# Fitting an antibody to a winged helix regulator

The target is a winged helix family transcriptional regulator from Chloroflexota, or possibly a single domain of one. Its sequence is: MIHAGDLVIDRERFLVTAHGHPVRLTFLEFNALWAIAEQDGRVISYEQLAESLWGDTAPDARRCLAVIVSRIRAKLGDQADVIDTVTRVGYRLAPSLAA

The binder is an antibody Fv with a heavy and a light chain, starting from: VH: DVQLQESGPSLVKPSQTLSLTCSVTGDSITNGYWSWIRKFPGNRLEYMGYVFYRGGTSYNPSLKSRISITRDTSKNQYYLDLNSVTTEDTATYYCANLFRLYWGQGTLVTVSA VL: DIVLTQSPATLSVTPGNSVSLSCRASQSLDFGLHWYQQKSHESPRLLIKYESRLASGIPSRFSGSGSGTDFTLSINSVETEDFGMYFCQQNDYPPFTFGGGTKLEIK

Backbone model:
Amino acid sequence: MIHAGDLVIDRERFLVTAHGHPVRLTFLEFNALWAIAEQDGRVISYEQLAESLWGDTAPDARRCLAVIVSRIRAKLGDQADVIDTVTRVGYRLAPSLAA
Amino acid sequence: DVQLQESGPSLVKPSQTLSLTCSVTGDSITNGYWSWIRKFPGNRLEYMGYVFYRGGTSYNPSLKSRISITRDTSKNQYYLDLNSVTTEDTATYYCANLFRLYWGQGTLVTVSA
Amino acid sequence: DIVLTQSPATLSVTPGNSVSLSCRASQSLDFGLHWYQQKSHESPRLLIKYESRLASGIPSRFSGSGSGTDFTLSINSVETEDFGMYFCQQNDYPPFTFGGGTKLEIK
Repeated sequence: MIHAGDLVIDRERFLVTAHGHPVRLTFLEFNALWAIAEQDGRVISYEQLAESLWGDTAPDARRCLAVIVSRIRAKLGDQADVIDTVTRVGYRLAPSLAA
Repeated sequence: DVQLQESGPSLVKPSQTLSLTCSVTGDSITNGYWSWIRKFPGNRLEYMGYVFYRGGTSYNPSLKSRISITRDTSKNQYYLDLNSVTTEDTATYYCANLFRLYWGQGTLVTVSA
Repeated sequence: DIVLTQSPATLSVTPGNSVSLSCRASQSLDFGLHWYQQKSHESPRLLIKYESRLASGIPSRFSGSGSGTDFTLSINSVETEDFGMYFCQQNDYPPFTFGGGTKLEIK
């Protein structure tokens, strides 16, 4: 289980709550969020994240990840900022939330 | 080219354990979601479960007490064990990765006295 | 479990005509609806991924549409190699599930 600000990410139950309210993520969205969060504030590169999700780094991987992250952010609402984009590198938990 | 190949017995007696192997070539099973799926007579497909990186698993709750999916990354193989089988477990069994779009050819396993 | 209900169970068509196959989900899906073709004694072949995205190597006569609970696979100008089973599959929420299938056969 990972806590990131007001997010609680429960891998065993496949569940995310924001401010105690459930956020319904798809399988890919949840696993992307988990992979980012388990780095504990370190950057997961586009290549590492794509490999974690699909097992490859196809040429359009960055675009596909951007779509997934955009959908996560939309579903997180006011907690969208928990995912920080490190331009041209990858994603991380926002530095103020790593802990 | 990525290939998934199922292997194991084609006939298993009731109450025994059905054990299958998926051999993967052309891709590493270290990452990704490596699944077992079965097709019953009458064309109904059932997702059974997967093994994930670091050996994590997720199983269909209908099979949770009977199913085990494991892997051996040094052989690039992953395995299905289904305990206490009955004739209702007769099906074509597929190894698959539903996200990378790989399917094995399938192997028919008959459960019969 | 999310139930995927496909209709019709069997669809007879003359080559050259167009058809639509239906898949209805018991709960709303978000992206994770896929369409497969399976011919006798073959492995399933992915046609449409993420509701409407054509899979690599699939002819453009195949298309997917719909969202939420209602999804459609369309085949424009059916060819003889298109006959076989078609099923929808969801991987939004475990356990992943498949529809019961639609058999496409020559009229």

The site centers on target F27, at the start of a helix, along with the loop before it and neighboring helices. Initially, aromatic residues from both antibody chains gather around F27, while heavy R100 reaches toward target W54.

Numbering runs sequentially along each chain rather than following an antibody scheme. Binder residues are marked heavy or light, and unmarked ones belong to the target. Every structure and binding effect here is computed, not measured. Each round makes substitutions in the working design, the best so far, and is judged against it.

## 1. Is heavy Y53P a predicted upgrade?

Yes, an upgrade. The tyrosine in CDR-H2 only grazes E38, whereas the proline rests against W54. Proline's compact ring often sits well on an aromatic face, which may explain the gain. Light F31 loses its contact with V67, but heavy Y53P joins the working design.

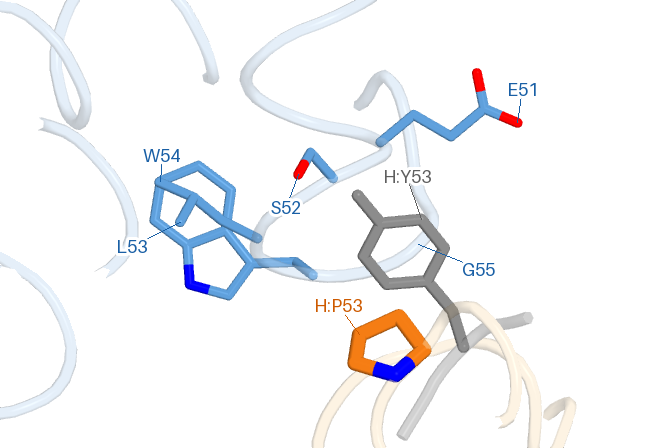
Heavy Y53P near target L53, W54 and G55, with the old side chain in gray, the new one in orange and target residues in blue. Here and below, any dashes link polar atoms that lie close in one sampled model; only those that persist from model to model count as bonds in the text.

## 2. Does light Y93W strengthen or weaken the modelled complex?

It weakens it sharply. The tyrosine in CDR-L3 lies along R24, L25 and T26, the loop leading into F27. With tryptophan, no reliable binding arrangement emerges. The larger ring may fit this loop poorly, though there are no new contacts to check that against.

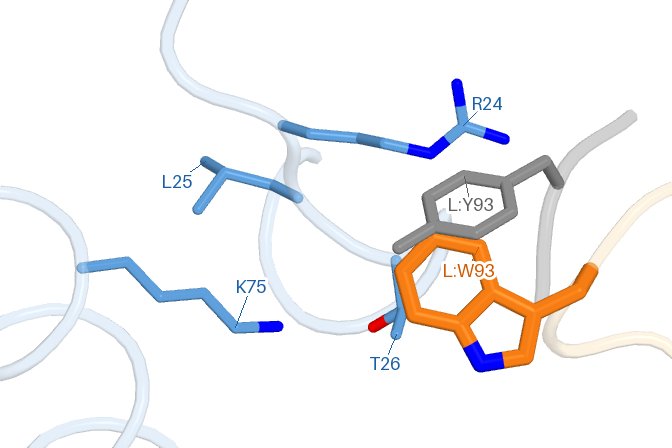
Light Y93W with target R24, L25, T26 and K75.

## 3. True or false: heavy Y33W + light S28R + light D92G would boost predicted affinity?

False; predicted affinity goes down. In the working design, heavy Y33 touches F27, L28 and L53 and hydrogen bonds to the L53 backbone. Light S28 makes a backbone hydrogen bond with R24, and light D92 sits against T26 while its main chain pairs with that of F27. The variant cannot be placed with confidence, and the loss cannot be pinned on any one substitution.

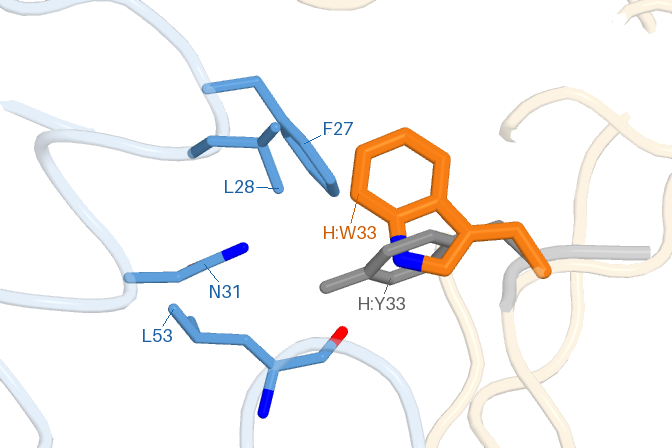
Heavy Y33W overlaid on the earlier design's pose, beside target F27, L28, N31 and L53.

## 4. Which bin suits heavy P53I: stronger, weaker or unchanged predicted binding?

Essentially unchanged. Isoleucine gives up the proline's contact with W54 and finds no steady partner. The binder shifts, however, so that heavy Y33 hydrogen bonds to N31 and light F31 reaches V67 and I68. Those gains may offset the loss, suggesting that the proline's contact is replaceable. The working design keeps proline.

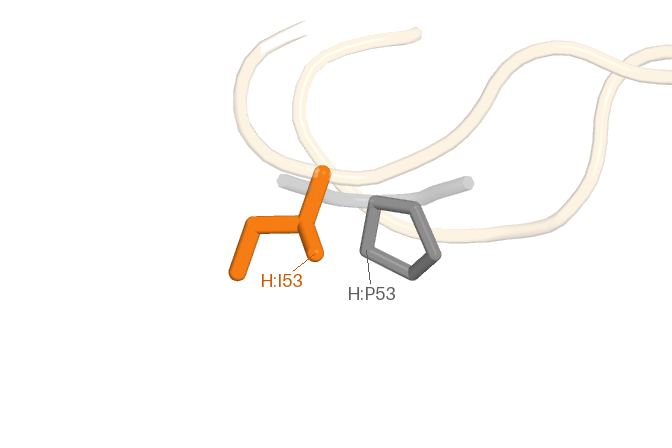
Heavy P53I, with no target residue close enough to be drawn.

## 5. Is heavy T30V + heavy Y33Q + light N91R a predicted upgrade?

No, a large downgrade, with no trustworthy pose. Heavy T30 only brushes W54 and G55, and light N91 lies at the fringe of F27, but heavy Y33 is well engaged with F27, L28 and L53. Losing that aromatic ring is a plausible cause. So is bringing a long, charged arginine close to F27, and this round cannot separate them.

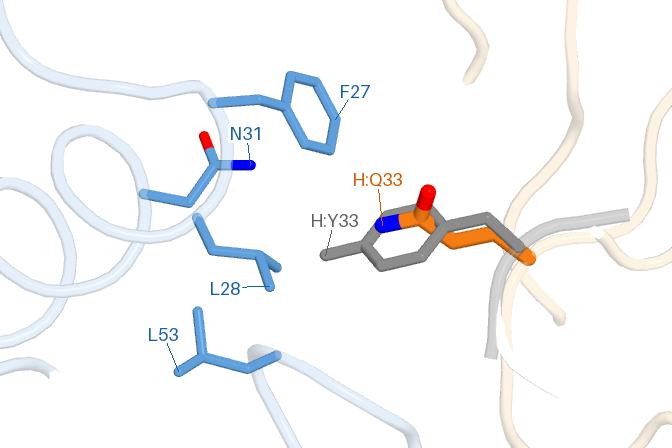
Heavy Y33Q overlaid on the earlier design's pose, near target F27, L28, N31 and L53.

## 6. Does heavy G32N strengthen or weaken the modelled complex?

It does neither. The glycine in CDR-H1 forms a main-chain hydrogen bond with the W54 backbone, while asparagine makes no lasting contact. The binder settles differently, with heavy Y33 and heavy F99 meeting N31 and heavy P53 meeting R11. This looks like an even trade, and glycine stays.

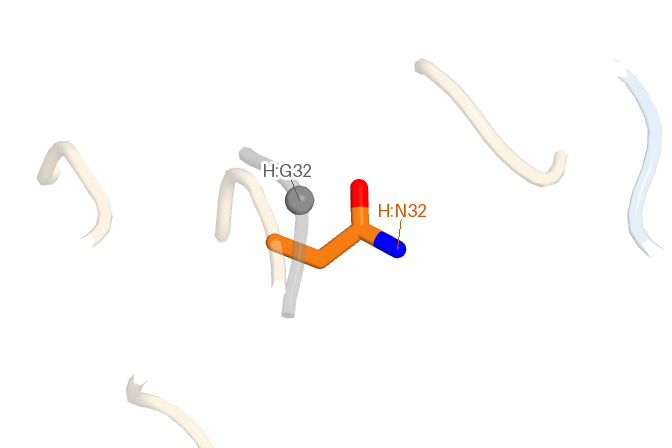
Heavy G32N, with no target residue within drawing range.

## 7. True or false: heavy F52I + light Y93N + light F96H would boost predicted affinity?

False; predicted affinity falls steeply. Heavy F52 and light F96 both press on F27, and light Y93 covers R24 through T26. With smaller or more polar replacements, no convincing complex forms. Stripping away so much aromatic surface probably undermines the center of the interface, though each substitution's share is unknown.

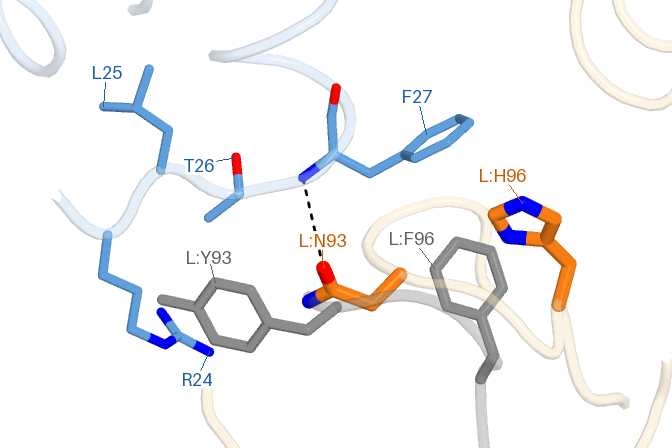
Light Y93N and light F96H with target R24, L25, T26 and F27.

## 8. Which bin suits heavy Y33W + heavy R54D + light S28R: stronger, weaker or unchanged predicted binding?

Much stronger, and all three are carried forward. Heavy W33 spans F27, N31 and L53, giving up the tyrosine's L28 contact and its hydrogen bond to L53. Heavy position 54 swaps an arginine lying against S52 for an aspartate that forms a salt bridge with R11. Light R28 loses the serine's bond to R24 and has no steady contact.

Elsewhere, heavy R100 engages E51 through a salt bridge and a backbone hydrogen bond, and light P94 meets F14. Round 3 shares two of these substitutions, so the opposite outcome points to adding heavy R54D, keeping light D92, or both.

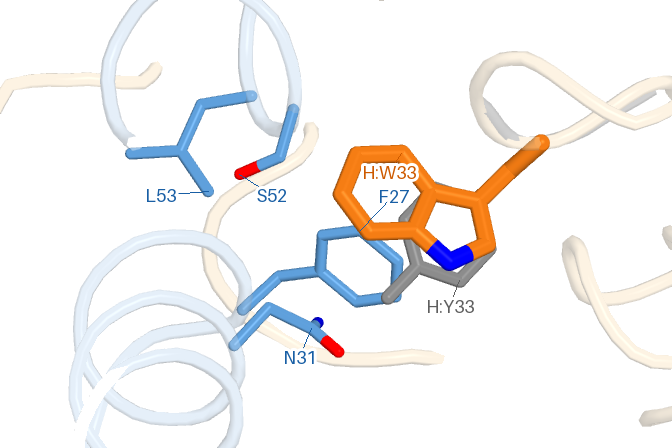
Heavy Y33W with target F27, N31, S52 and L53.

## 9. Is light Y93W a predicted upgrade on this new background?

No, a large downgrade. Tyrosine still lines R24, L25 and T26, and tryptophan again leaves the binder without a dependable pose. The changes from round 8 do not appear to make this position any more accommodating.

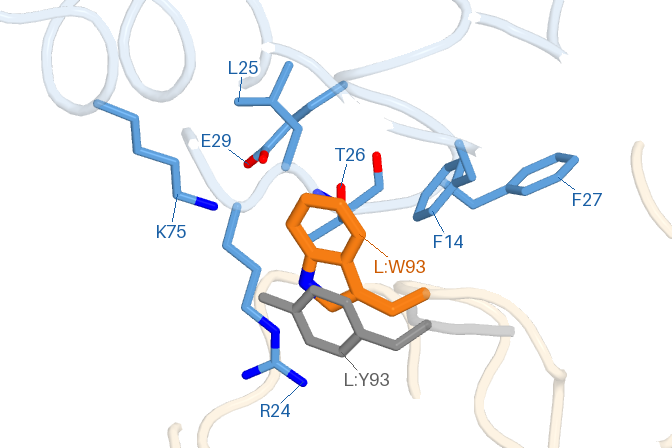
Light Y93W overlaid on the earlier design's pose, with the target's R24 to F27 stretch, F14, E29 and K75.

## 10. Does light P94L strengthen or weaken the modelled complex?

It weakens it greatly. The proline nestles against F14 and F27, while leucine holds on to neither. Light Y50 gains W54, but light Y93 slips off L25 and heavy R100 loses its salt bridge with E51. Proline probably helps set the shape of CDR-L3, a job that a flexible hydrophobic side chain cannot take over.

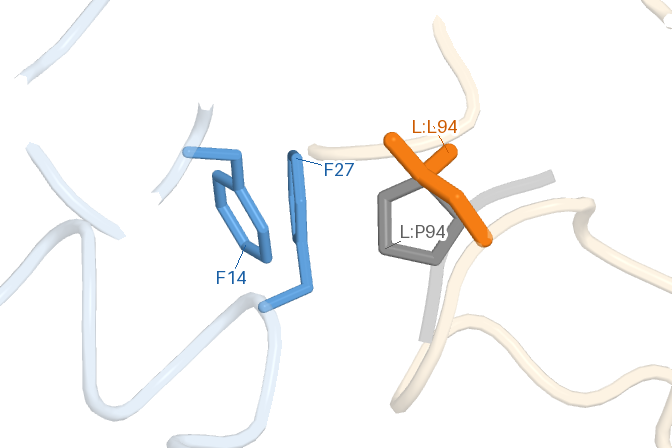
Light P94L with target F14 and F27.

## 11. True or false: heavy D54T would boost predicted affinity?

False; predicted affinity drops a long way. Threonine trades the salt bridge with R11 for a hydrogen bond to E12. Despite some new contacts elsewhere, heavy W33 leaves L53, heavy Y50 leaves F27 and heavy F52 leaves R11. This single change supports the idea that a negative charge facing R11 helps seat the heavy chain.

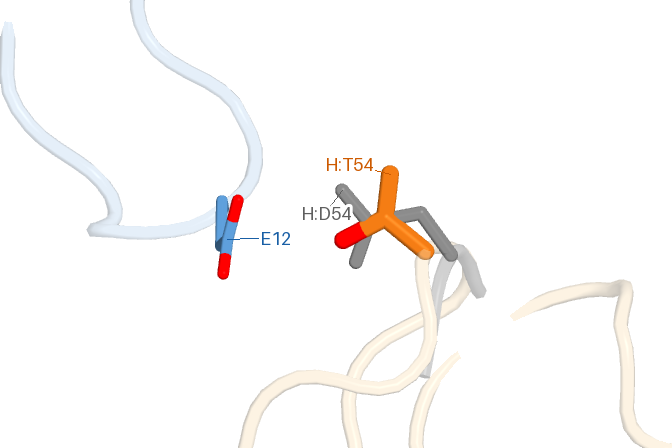
Heavy D54T with target E12.

## 12. Which bin suits light F31L: stronger, weaker or unchanged predicted binding?

Much weaker. The phenylalanine in CDR-L1 lies against C64 and R71, and leucine retains only R71. Contacts with F27, L28 and L53 also drop out elsewhere, and gains such as a salt bridge from light R53 to D60 do not compensate. This helix seems to need the reach and flat face of the ring.

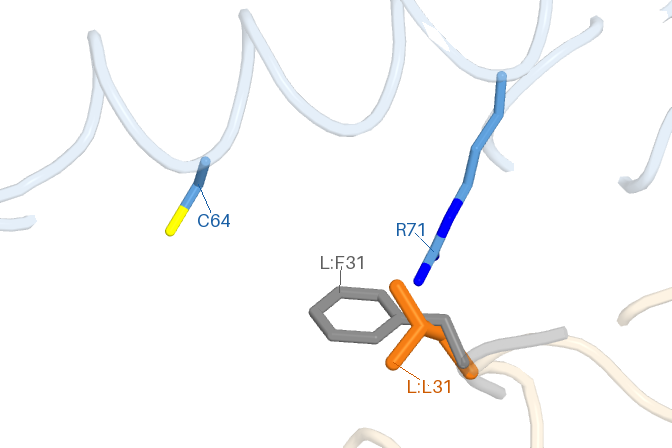
Light F31L with target C64 and R71.

## 13. Is light D30E a predicted upgrade?

Yes, an upgrade. The aspartate already forms salt bridges with R71 and K75, but it sits close to the like-charged E29. Glutamate keeps those bridges, adds packing against T26 and K75 and a backbone hydrogen bond with R71, and is no longer crowded by E29. The extra methylene probably lets the charge find a better spot.

Light R53 also pairs with D60, while light P94 loses F27. Light D30E enters the working design.

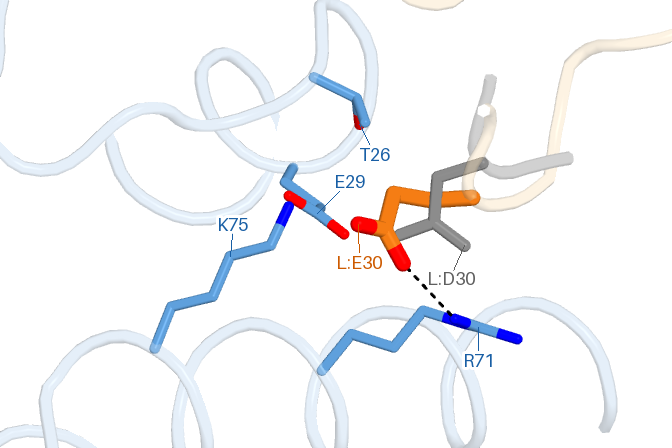
Light D30E with target T26, E29, R71 and K75.

## 14. Does light F96L strengthen or weaken the modelled complex?

It weakens it substantially. Leucine in CDR-L3 still touches F27, as phenylalanine does, but the whole binder moves. Heavy W33 and heavy Y50 pick up F14, while heavy W33 loses L53, heavy F99 loses L28 and heavy R100 loses its bond to the E51 backbone. The larger ring may be what keeps the binder aligned around F27.

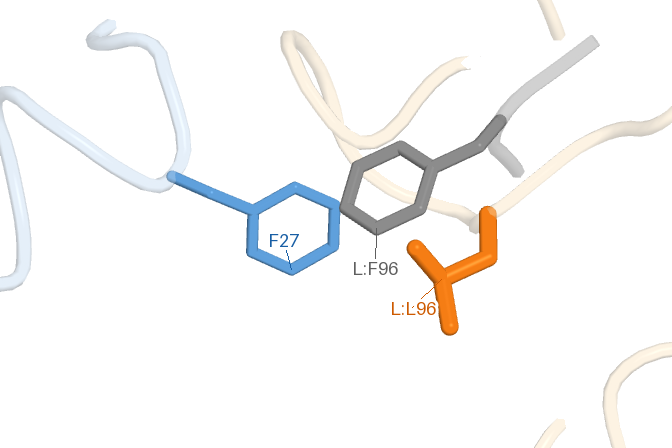
Light F96L with target F27.

## 15. True or false: light Y93W would boost predicted affinity now that light E30 is present?

False; predicted affinity goes far down. This time tryptophan does find a pose, covering R24, L25 and T26 just as tyrosine does, so the local contacts do not explain the loss. Farther away, heavy F99 parts from L28 and light Y50 loses a hydrogen bond to W54. The extra bulk may disturb the fit at a distance.

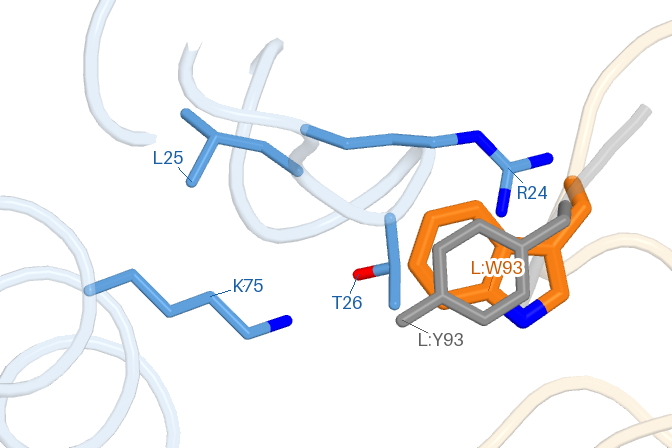
Light Y93W beside target R24, L25, T26 and K75.

## 16. Which bin suits light R53M: stronger, weaker or unchanged predicted binding?

No real change. In CDR-L2, methionine replaces the salt bridge to D60 with packing on P59. Heavy F99, heavy L101 and light K49 pick up T57, while light E30 loses its bridge to R71. The D60 pairing appears exchangeable for other contacts, but with no clear gain, arginine stays.

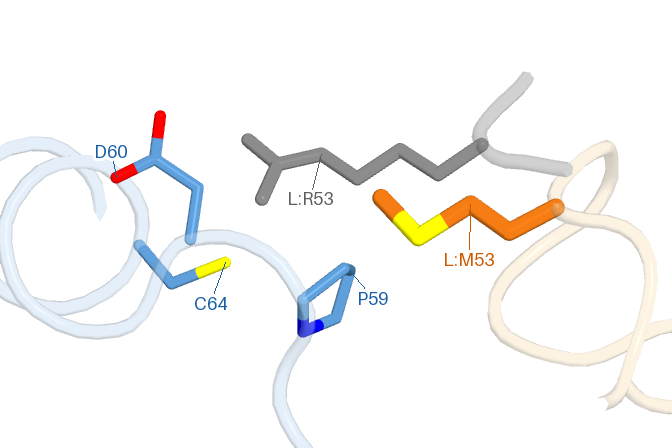
Light R53M with target P59, D60 and C64.

## 17. Is the reversion heavy W33Y a predicted upgrade?

No, a large downgrade. Tyrosine keeps F27 and N31 and even hydrogen bonds to N31, but it loses L53. Heavy R100's salt bridge with E51 and light Y50's contact with L28 also disappear. Tyrosine does reach L53 in an earlier design, so tryptophan's advantage may lie in bridging these residues in the present pose.

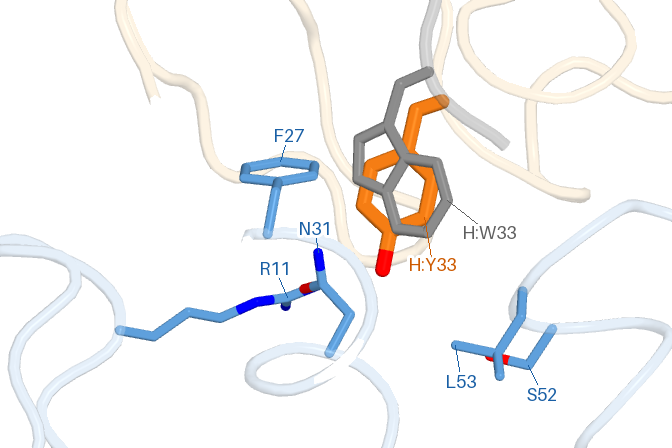
Heavy W33Y with target R11, F27, N31, S52 and L53.

## 18. Does heavy W33Y + light F31M + light Y93W strengthen or weaken the modelled complex?

It weakens it severely. Heavy Y33 again bonds to N31 and misses L53, light M31 touches I68 instead of C64 and V67, and light W93 covers the same loop as tyrosine. The binder shifts, breaking heavy R100's bond to the E51 backbone and light E30's bridge to R71. Heavy W33Y and light Y93W are each costly alone, so the methionine's own effect remains unknown.

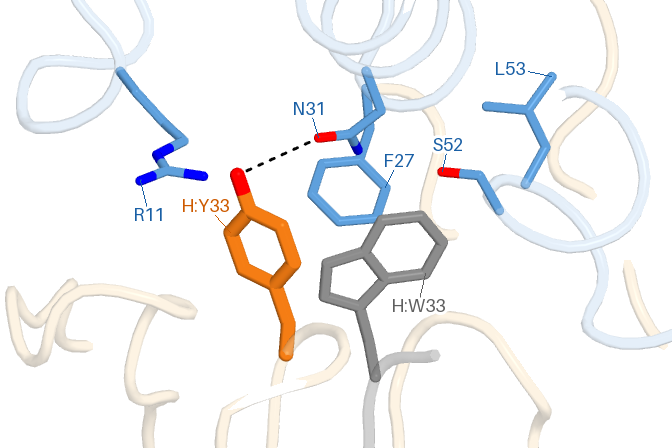
Heavy W33Y among target R11, F27, N31, S52 and L53.

## What this target wants from a binder

The best design is the one from round 13, carrying heavy Y33W + heavy Y53P + heavy R54D + light S28R + light D30E. Its sequence is: VH: DVQLQESGPSLVKPSQTLSLTCSVTGDSITNGWWSWIRKFPGNRLEYMGYVFPDGGTSYNPSLKSRISITRDTSKNQYYLDLNSVTTEDTATYYCANLFRLYWGQGTLVTVSA VL: DIVLTQSPATLSVTPGNSVSLSCRASQRLEFGLHWYQQKSHESPRLLIKYESRLASGIPSRFSGSGSGTDFTLSINSVETEDFGMYFCQQNDYPPFTFGGGTKLEIK

It is predicted to bind far better than the starting design, although confidence in the modelled interface is only moderate.

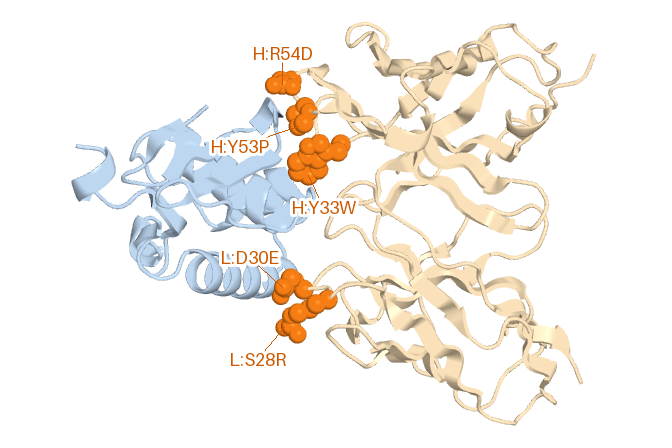
The whole final complex, with the target in pale blue, the binder in pale orange and side chains that differ from the start as orange spheres.

The predictions favor an aromatic enclosure around F27, with tryptophan at heavy 33 and phenylalanine at light 96. Heavy Y50 and heavy F99 complete it, though neither is varied here. Nearby, they favor tyrosine at light 93 along the R24 to T26 loop, proline at light 94 against F14, and phenylalanine at light 31 against C64 and V67.

Around that core, they favor matched charges: aspartate at heavy 54 for R11, and glutamate at light 30 for R71 and K75. Heavy R100 pairs with E51, and that bridge is lost in several poorer variants. Heavy 32, heavy 53 and light 53 tolerate some change, while light R28 sits near the like-charged R71 and has no demonstrated benefit of its own.

The changes to avoid, going by these predictions, are leucine at light 31, 94 or 96, tryptophan at light 93, a return to tyrosine at heavy 33, and loss of the negative charge facing R11.